# Mutating an antibody Fv against a Bacillota HMA domain-containing protein

The target was an HMA domain-containing protein from Bacillota: MLKITVQVDGMMCGMCEAHVNDAVRKAFPVKKVTSSHSKGQTVILTENDIDEGALSAAINATGYAVNAVSKEPYEKKGLFHR

The starting Fv, with its heavy chain (HC) and light chain (LC) each numbered sequentially, was: VH: DVQLQESGPSLVKPSQTLSLTCSVTGDALKVKALSWIRKFPGNRLEYMGYVLKTGKTNYNPSLKSRISITRDTSKNQYYLDLNSVTTEDTATYYCANQHFVYWGQGTLVTVSA VL: DIVLTQSPATLSVTPGNSVSLSCRASQSVYKDLHWYQQKSHESPRLLIKYASTLVSGIPSRFSGSGSGTDFTLSINSVETEDFGMYFCQQDYSPPFTFGGGTKLEIK

Computed backbone of the complex, before any changes:
């Protein structure tokens, strides 16, 4: 499982988060996607890698700006132990 | 480390366009969006709209087509135009960044014949 | 529009006592609710972001709680510098809206 973190500028509201999530889901077969307008981030869990250029294009098409993409292996339940 | 400063006329006649400038100094990269908020007599705050660095805007529907928010990124300036003003547009006008963390000092605009 | 209703409109308190200010939203704003202080002739000052996160530099006597439609700003041991207006604001759904404010004054 791969965890992809995207830094996104321009999400000004809680409802903007759903717009970005929908754009990602429509473009890629992801397990989970969540966005936070407070952090300016979109986090994606996926079994298959996603091309960074294609991911950026899908999110930029919503009218928000992608600043960075990072990828790391996803640890089972590791978020609970911090 | 971000300073916002409103400037423009303090008196505008009814039916004219109210035009204000917000100048950003200091660490301008921290300003990802610029919002305009106004405070009426009697302490009521109203969100007017924002503009993103991309040029994408969002306007309060209460202002309909009277409002325009623009920017000049080379000058780190943001602009508010409010058309066809009436005395009900008399307020203190503020600019603020995204999430309303940094605010200008505000400028009082009076609309009077 | 999401209406934010603040109560009470005016709250009189003796310094040293604790108070709670209420903000109720007309529909759920989840945690997208923020609190500001505004003193006479000053710009609003952000105190609490996202219902309960204290902003850096704000005294720890301020705290926020709630989610959905009911939110509270609490001030432990009110100090004389705390008197002024307090506003809640939502950024869940445009247009962003503010509450009508609570005036905190000396008893």
């Amino acid at each position: 499982m791969l965890k992809i973190t995207v830094q996104v500028d321009g999400m000004m509201c809680g409802m903007c988060e759903a717009h970005v999530n929908d754009a990602v889901r429509k473009a890629f077969p992801v397990k989970k996607v969540t966005s936070s307008h407070s952090k300016g981030q979109t986090v994606i869990l996926t079994e298959n890698d996603i091309d960074e250029g294609a991911l950026s294009a899908a999110i930029n098409a919503t009218g928000y700006a992608v600043n960075a993409v990072s990828k790391e292996p996803y640890e089972k339940k590791g978020l609970f132990h911090r | 480390d971000v300073q916002l400063q409103e400037s423009g006329p303090s008196l505008v006649k009814p039916s004219q366009t109210l035009s204000l400038t917000c100048s950003v100094t200091g660490d301008a990269l921290k300003v990802k969006a610029l919002s305009w908020i106004r405070k009426f007599p009697g302490n009521r705050l109203e969100y007017m709209g924002y503009v993103l660095k991309t040029g994408k805007t969002n306007y309060n529907p209460s202002l309909k087509s009277r409002i325009s928010i623009t920017r000049d990124t080379s000058k780190n300036q943001y602009y508010l135009d409010l058309n066809s003003v009436t005395t009900e547009d008399t307020a203190t006008y503020y600019c603020a960044n995204q999430h309303f963390v940094y605010w200008g000092q505000g400028t009082l605009v009076t609309v009077s014949a | 529009d999401i209406v934010l209703t603040q109560s009470p409109a005016t709250l009189s308190v003796t310094p040293g006592n604790s108070v709670s200010l209420s903000c109720r939203a007309s529909q759920s704003v989840y945690k997208d609710l923020h609190w500001y202080q505004q003193k006479s002739h000053e710009s609003p000052r952000l105190l609490i972001k996202y219902a309960s996160t204290l902003v850096s530099g704000i005294p720890s006597r301020f705290s926020g709680s709630g989610s959905g439609t009911d939110f509270t700003l609490s001030i432990n041991s009110v100090e004389t510098e705390d008197f002024g207006m307090y506003f809640c604001q939502q950024d869940y759904s445009p247009p962003f809206t503010f509450g009508g404010g609570t005036k905190l004054e000396i008893k």

All structures and binding effects here were model predictions, so experiments might show something different.

## The light chain around target Gly14 and His37

The first step changed LC Tyr92 to Arg in CDR-L3. The tyrosine lay against target Gly14 and Met15, and its backbone hydrogen-bonded to theirs. In the complex, the mutation was predicted to be affinity-neutral, so the starting design remained the current lead. Arginine kept the backbone bonds and the Gly14 packing but lost the Met15 packing, while HC Lys56 gained contact with target Gly63. The loss and gain may have offset each other.

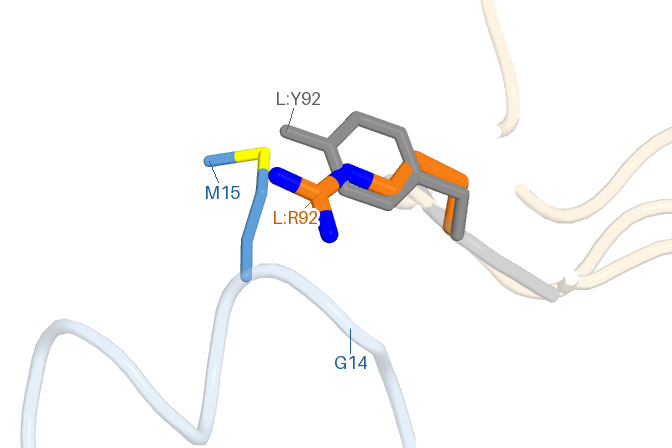
LC Tyr92 to Arg beside target Gly14 and Met15, with the old side chain gray, the new one orange and target residues blue. These views use one predicted model apiece and draw its polar contacts as dashes; some don't hold up in repeat predictions, and the text doesn't count them.

Next door, LC Asp91 to Pro replaced a residue that made a backbone hydrogen bond with target Gly14 and both touched and hydrogen-bonded to target His37. Interaction was predicted to be disfavoured. The variant could not be placed reliably on the target. Proline lacks the carboxylate and restricts the backbone, and either could have mattered.

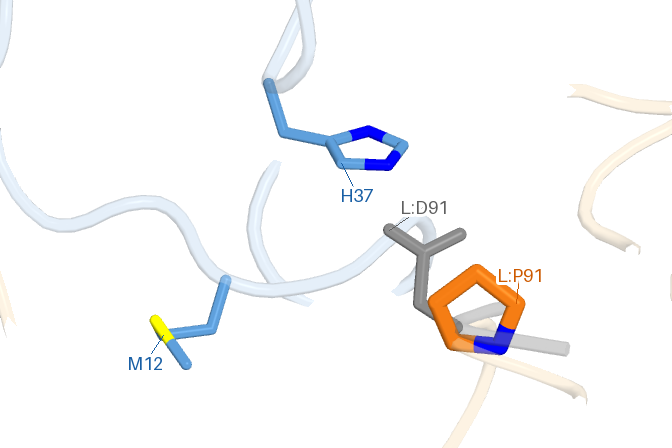
LC Asp91 to Pro, with target Met12 and His37.

LC Tyr50 to His altered a CDR-L2 ring that rested on target His37 and Ser38. Predicted binding went far down against the current lead. No dependable binding geometry emerged, so it is only an inference that the smaller, more polar ring covered this patch poorly.

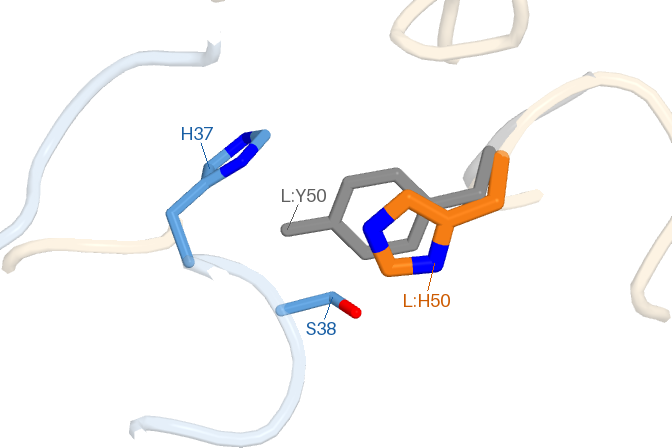
LC Tyr50 to His, laid onto the earlier design's pose, with target His37 and Ser38.

In CDR-L1, LC Tyr30 to Arg replaced a residue with no consistent target contact. The mutation was computed to enhance affinity, and the variant became the current lead. Arginine packed against target Gly14 and formed a salt bridge with Glu17 on the same helix. Its long, positive side chain probably exploited a charge that tyrosine had left unused.

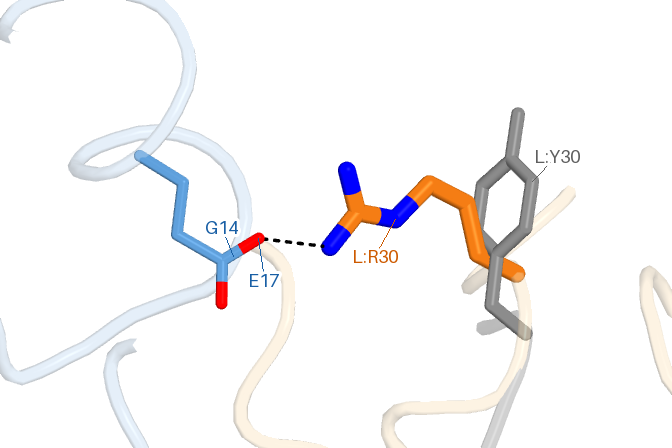
LC Tyr30 to Arg, with target Gly14 and Glu17.

## CDR-H3

HC His99 to Lys changed a residue that, in the current lead, touched target His37 and Ser38 and hydrogen-bonded to the His37 backbone. The model favoured interaction under this mutation, which was carried forward alongside LC Arg30. Lysine bonded to the backbone of target Ser38 instead. Target His37 also changed partners, gaining a hydrogen bond from LC Asp32 while losing those from LC Tyr50 and LC Asp91, along with the latter's packing. The benefit may have come from this wider rearrangement as much as from the lysine's own bond.

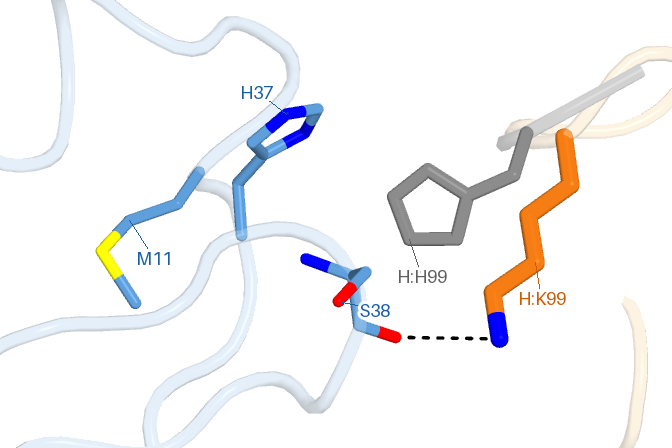
HC His99 to Lys, with target Met11, His37 and Ser38.

HC Gln98 to Leu swapped a side chain that sat against target Met12. Modelled binding fell sharply relative to the current lead. Leucine still touched the methionine, so the contacts did not explain the drop. Glutamine's polar amide may have supported the loop in a way that a branched hydrocarbon could not.

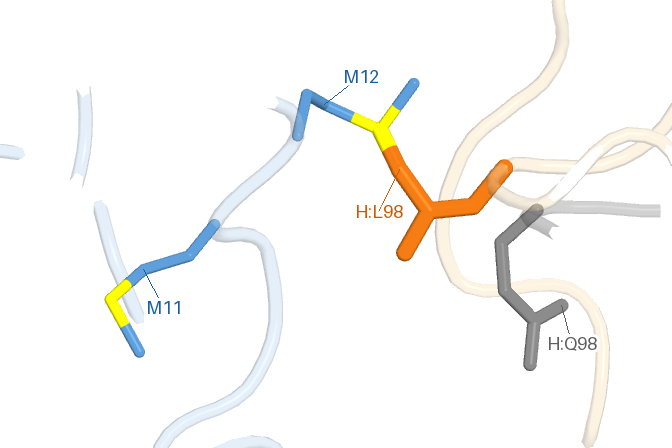
HC Gln98 to Leu, with target Met11 and Met12.

## Across the light-chain loops

LC Arg30 to Tyr restored the starting residue where arginine had paired with target Glu17. This was predicted to reduce affinity, and arginine stayed. Tyrosine again found no lasting partner, supporting the idea that the salt bridge was what made this position useful.

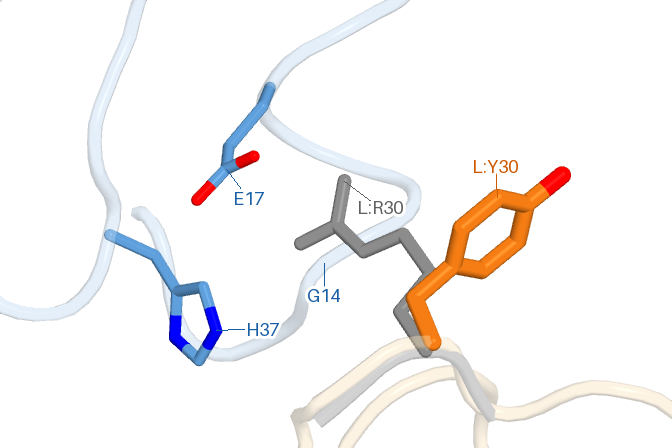
LC Arg30 to Tyr, with target Gly14, Glu17 and His37.

LC Tyr50 to Phe removed the hydroxyl from the ring lying on target His37 and Ser38. Interaction was expected to be essentially unaffected, and tyrosine was retained. Phenylalanine kept the same packing. Taken with the histidine result, this suggested that the six-membered aromatic ring mattered, while the hydroxyl was dispensable in this background.

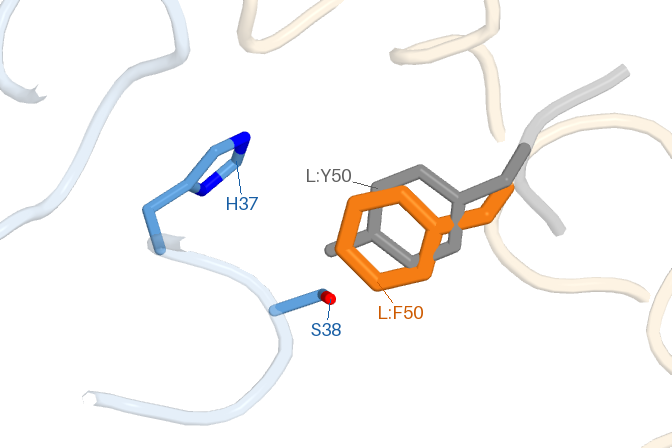
LC Tyr50 to Phe, with target His37 and Ser38.

LC Phe96 to Leu shrank a CDR-L3 residue that covered target Met12 and Cys13. Computed binding was flat against the current lead, and the mutation was not kept. Leucine only grazed those residues, and HC Leu52 lost its contact with target Met12. HC Lys99, however, gained a hydrogen bond to the target His37 backbone, which perhaps compensated.

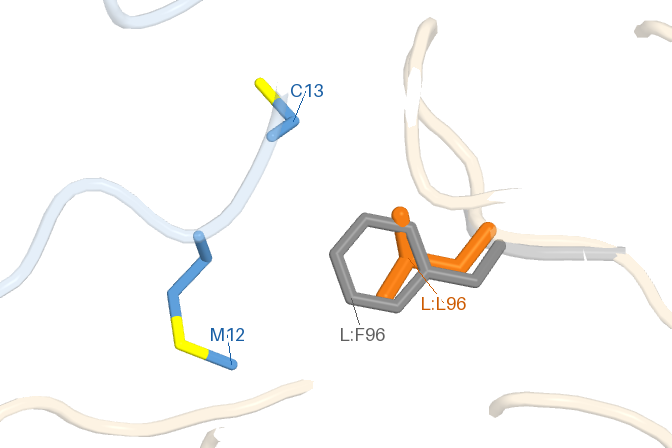
LC Phe96 to Leu, with target Met12 and Cys13.

LC Tyr92 to Trp enlarged the ring against target Gly14 and Met15. In the modelled complex, this was an affinity-reducing change. Tryptophan preserved the local packing and backbone bonds, but the salt bridge between LC Arg30 and target Glu17 disappeared. The bulkier ring may have disturbed that neighbouring pair.

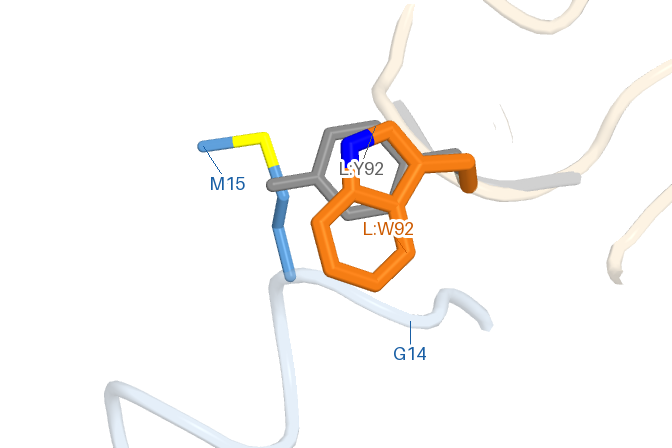
LC Tyr92 to Trp, with target Gly14 and Met15.

## CDR-H2 and CDR-L3

HC Tyr50 to Leu took away a CDR-H2 ring that lay against target Met12. Interaction was predicted to be strongly disfavoured. Leucine still reached the methionine, and HC Asn58 now touched it too, but HC Ala33 no longer did. Methionine often packs well on aromatic faces, so losing the ring probably changed how it was seated.

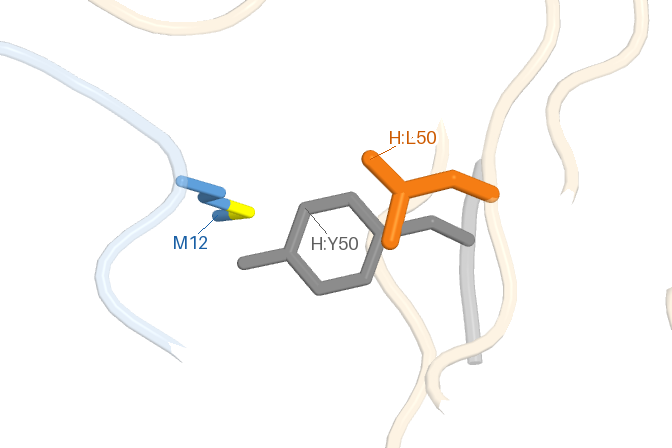
HC Tyr50 to Leu, with target Met12.

LC Tyr92 to Val put a short, branched residue where the ring met target Gly14 and Met15. Predicted binding was down on the current lead. The backbone bonds survived but the packing did not, suggesting that valine was too short to cover the start of the target helix.

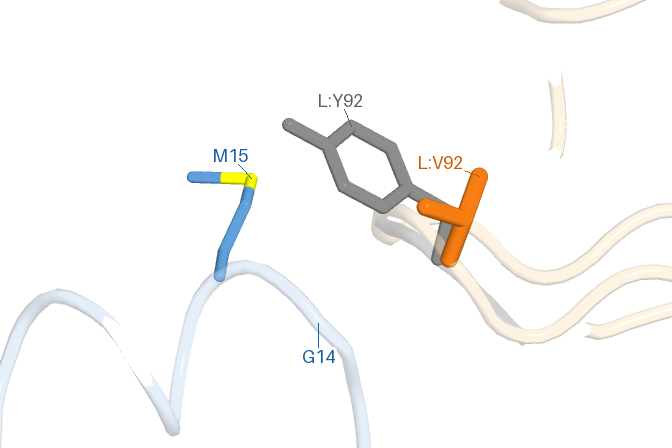
LC Tyr92 to Val, with target Gly14 and Met15.

HC Asn58 to His changed a CDR-H2 position that had no persistent contact in the current lead. The mutation was computed to be affinity-neutral and was left behind. Histidine did not engage the target either, which likely explained the indifference.

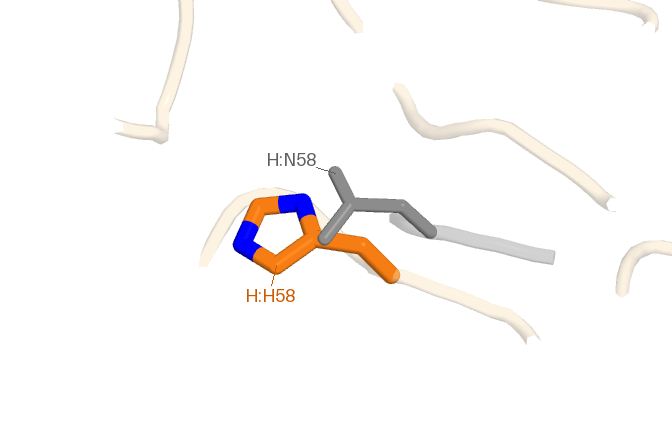
HC Asn58 to His, with no target residue near enough to be drawn.

LC Pro94 to Leu replaced the CDR-L3 proline touching target Cys13. The model favoured this variant's interaction, and it became the current lead. Leucine kept the cysteine contact, and HC Lys99 gained a hydrogen bond to the target His37 backbone. A better aliphatic fit or a less constrained loop could have been responsible.

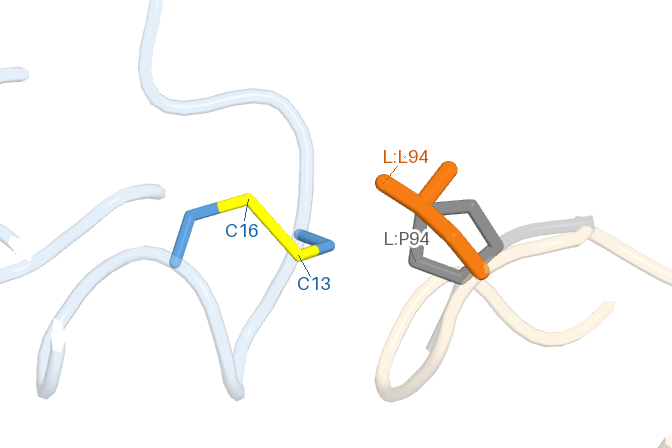
LC Pro94 to Leu, with target Cys13 and Cys16.

## CDR-L3 at the start of the target helix

LC Tyr92 to Lys exchanged the ring on target Gly14 and Met15 for a flexible, charged chain. Computed binding dropped below that of the current lead. Only the backbone bonds remained, so lost packing was a plausible cause. Arginine, tolerated earlier in a different background, had at least stayed packed against target Gly14.

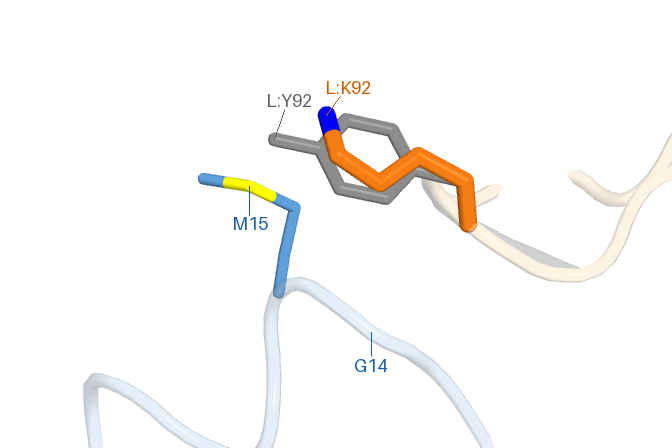
LC Tyr92 to Lys, with target Gly14 and Met15.

LC Leu94 to Phe enlarged the side chain resting on target Cys13. The change was predicted to lower affinity, so leucine stayed. Phenylalanine held no stable contact with the target, perhaps because its rigid ring could not fit where proline and leucine had.

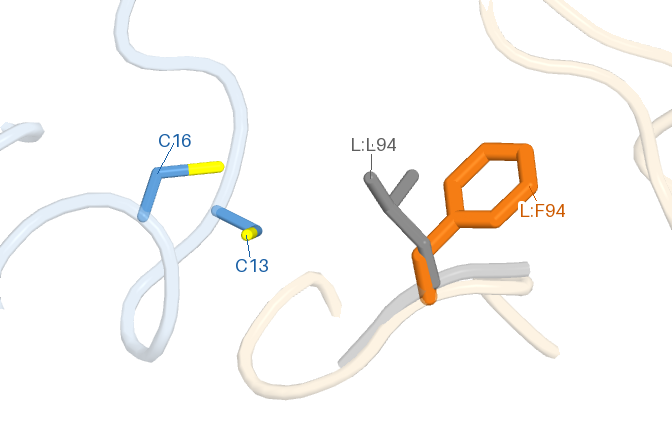
LC Leu94 to Phe, with target Cys13 and Cys16.

LC Asp91 to Ala trimmed a residue whose only remaining target contact was its backbone bond with Gly14. Interaction was expected to be disfavoured. That bond persisted, but HC Lys99 lost its bond to the target His37 backbone. The aspartate's negative charge may have helped position the lysine, and a useful carboxylate would also fit the earlier proline result.

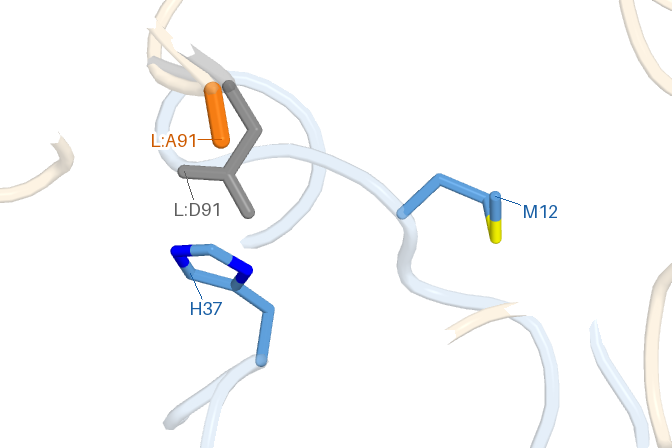
LC Asp91 to Ala, with target Met12 and His37.

LC Tyr92 to Leu substituted an aliphatic side chain for the ring against target Gly14 and Met15. Modelled binding declined against the current lead. Leucine kept both the packing and the backbone bonds, so the contacts offered no explanation.

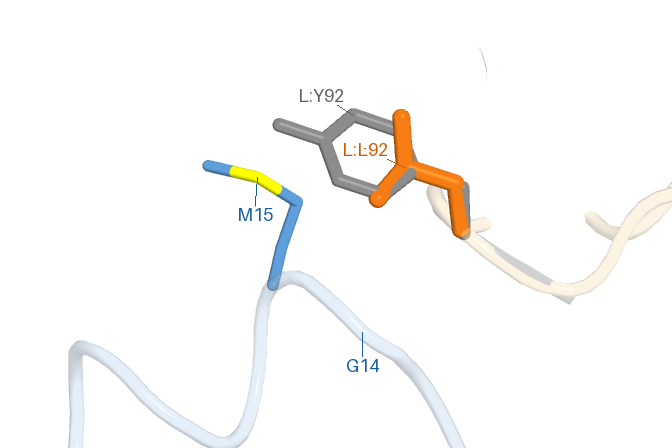
LC Tyr92 to Leu, with target Gly14 and Met15.

## The whole interface

The best design combined LC Tyr30 to Arg, HC His99 to Lys and LC Pro94 to Leu. Its predicted binding was far better than that of the starting Fv, with moderate confidence in the modelled interface.

Its sequence was: VH: DVQLQESGPSLVKPSQTLSLTCSVTGDALKVKALSWIRKFPGNRLEYMGYVLKTGKTNYNPSLKSRISITRDTSKNQYYLDLNSVTTEDTATYYCANQKFVYWGQGTLVTVSA VL: DIVLTQSPATLSVTPGNSVSLSCRASQSVRKDLHWYQQKSHESPRLLIKYASTLVSGIPSRFSGSGSGTDFTLSINSVETEDFGMYFCQQDYSLPFTFGGGTKLEIK

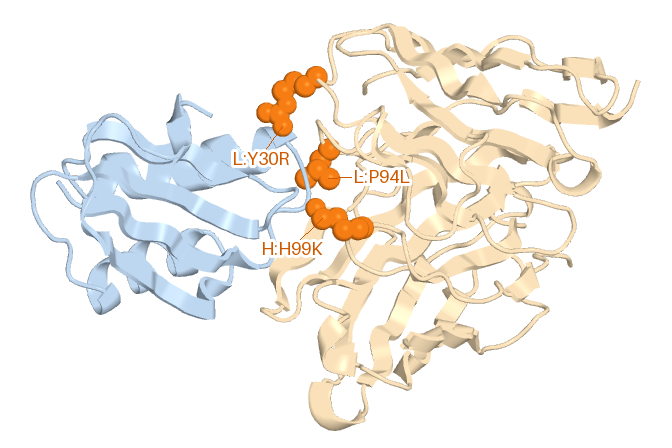
The final complex, with the target pale blue, the binder pale orange and side chains that differ from the start as orange spheres.

The predictions favoured a binder that surrounded target Met12, especially with an aromatic ring at HC 50 and glutamine at HC 98. They also favoured arginine at LC 30 opposite target Glu17, and leucine at LC 94 against target Cys13. Around target His37 and Ser38, they preferred lysine at HC 99, aspartate at LC 91, and tyrosine or phenylalanine at LC 50. At LC 92, nothing tried beat tyrosine, and only arginine matched it.

Other contacts were never tested by mutation. These included HC Lys32 with target Asp9, LC Asp32 with target His37, and HC Thr54 and HC Lys56 along the target's Thr62 to Tyr64 stretch.

The predictions argued most strongly against leucine at HC 50 or HC 98 and histidine at LC 50. They also discouraged proline or alanine at LC 91, phenylalanine at LC 94, and tryptophan, valine, lysine or leucine at LC 92, even where the original residue's own contacts appeared to survive.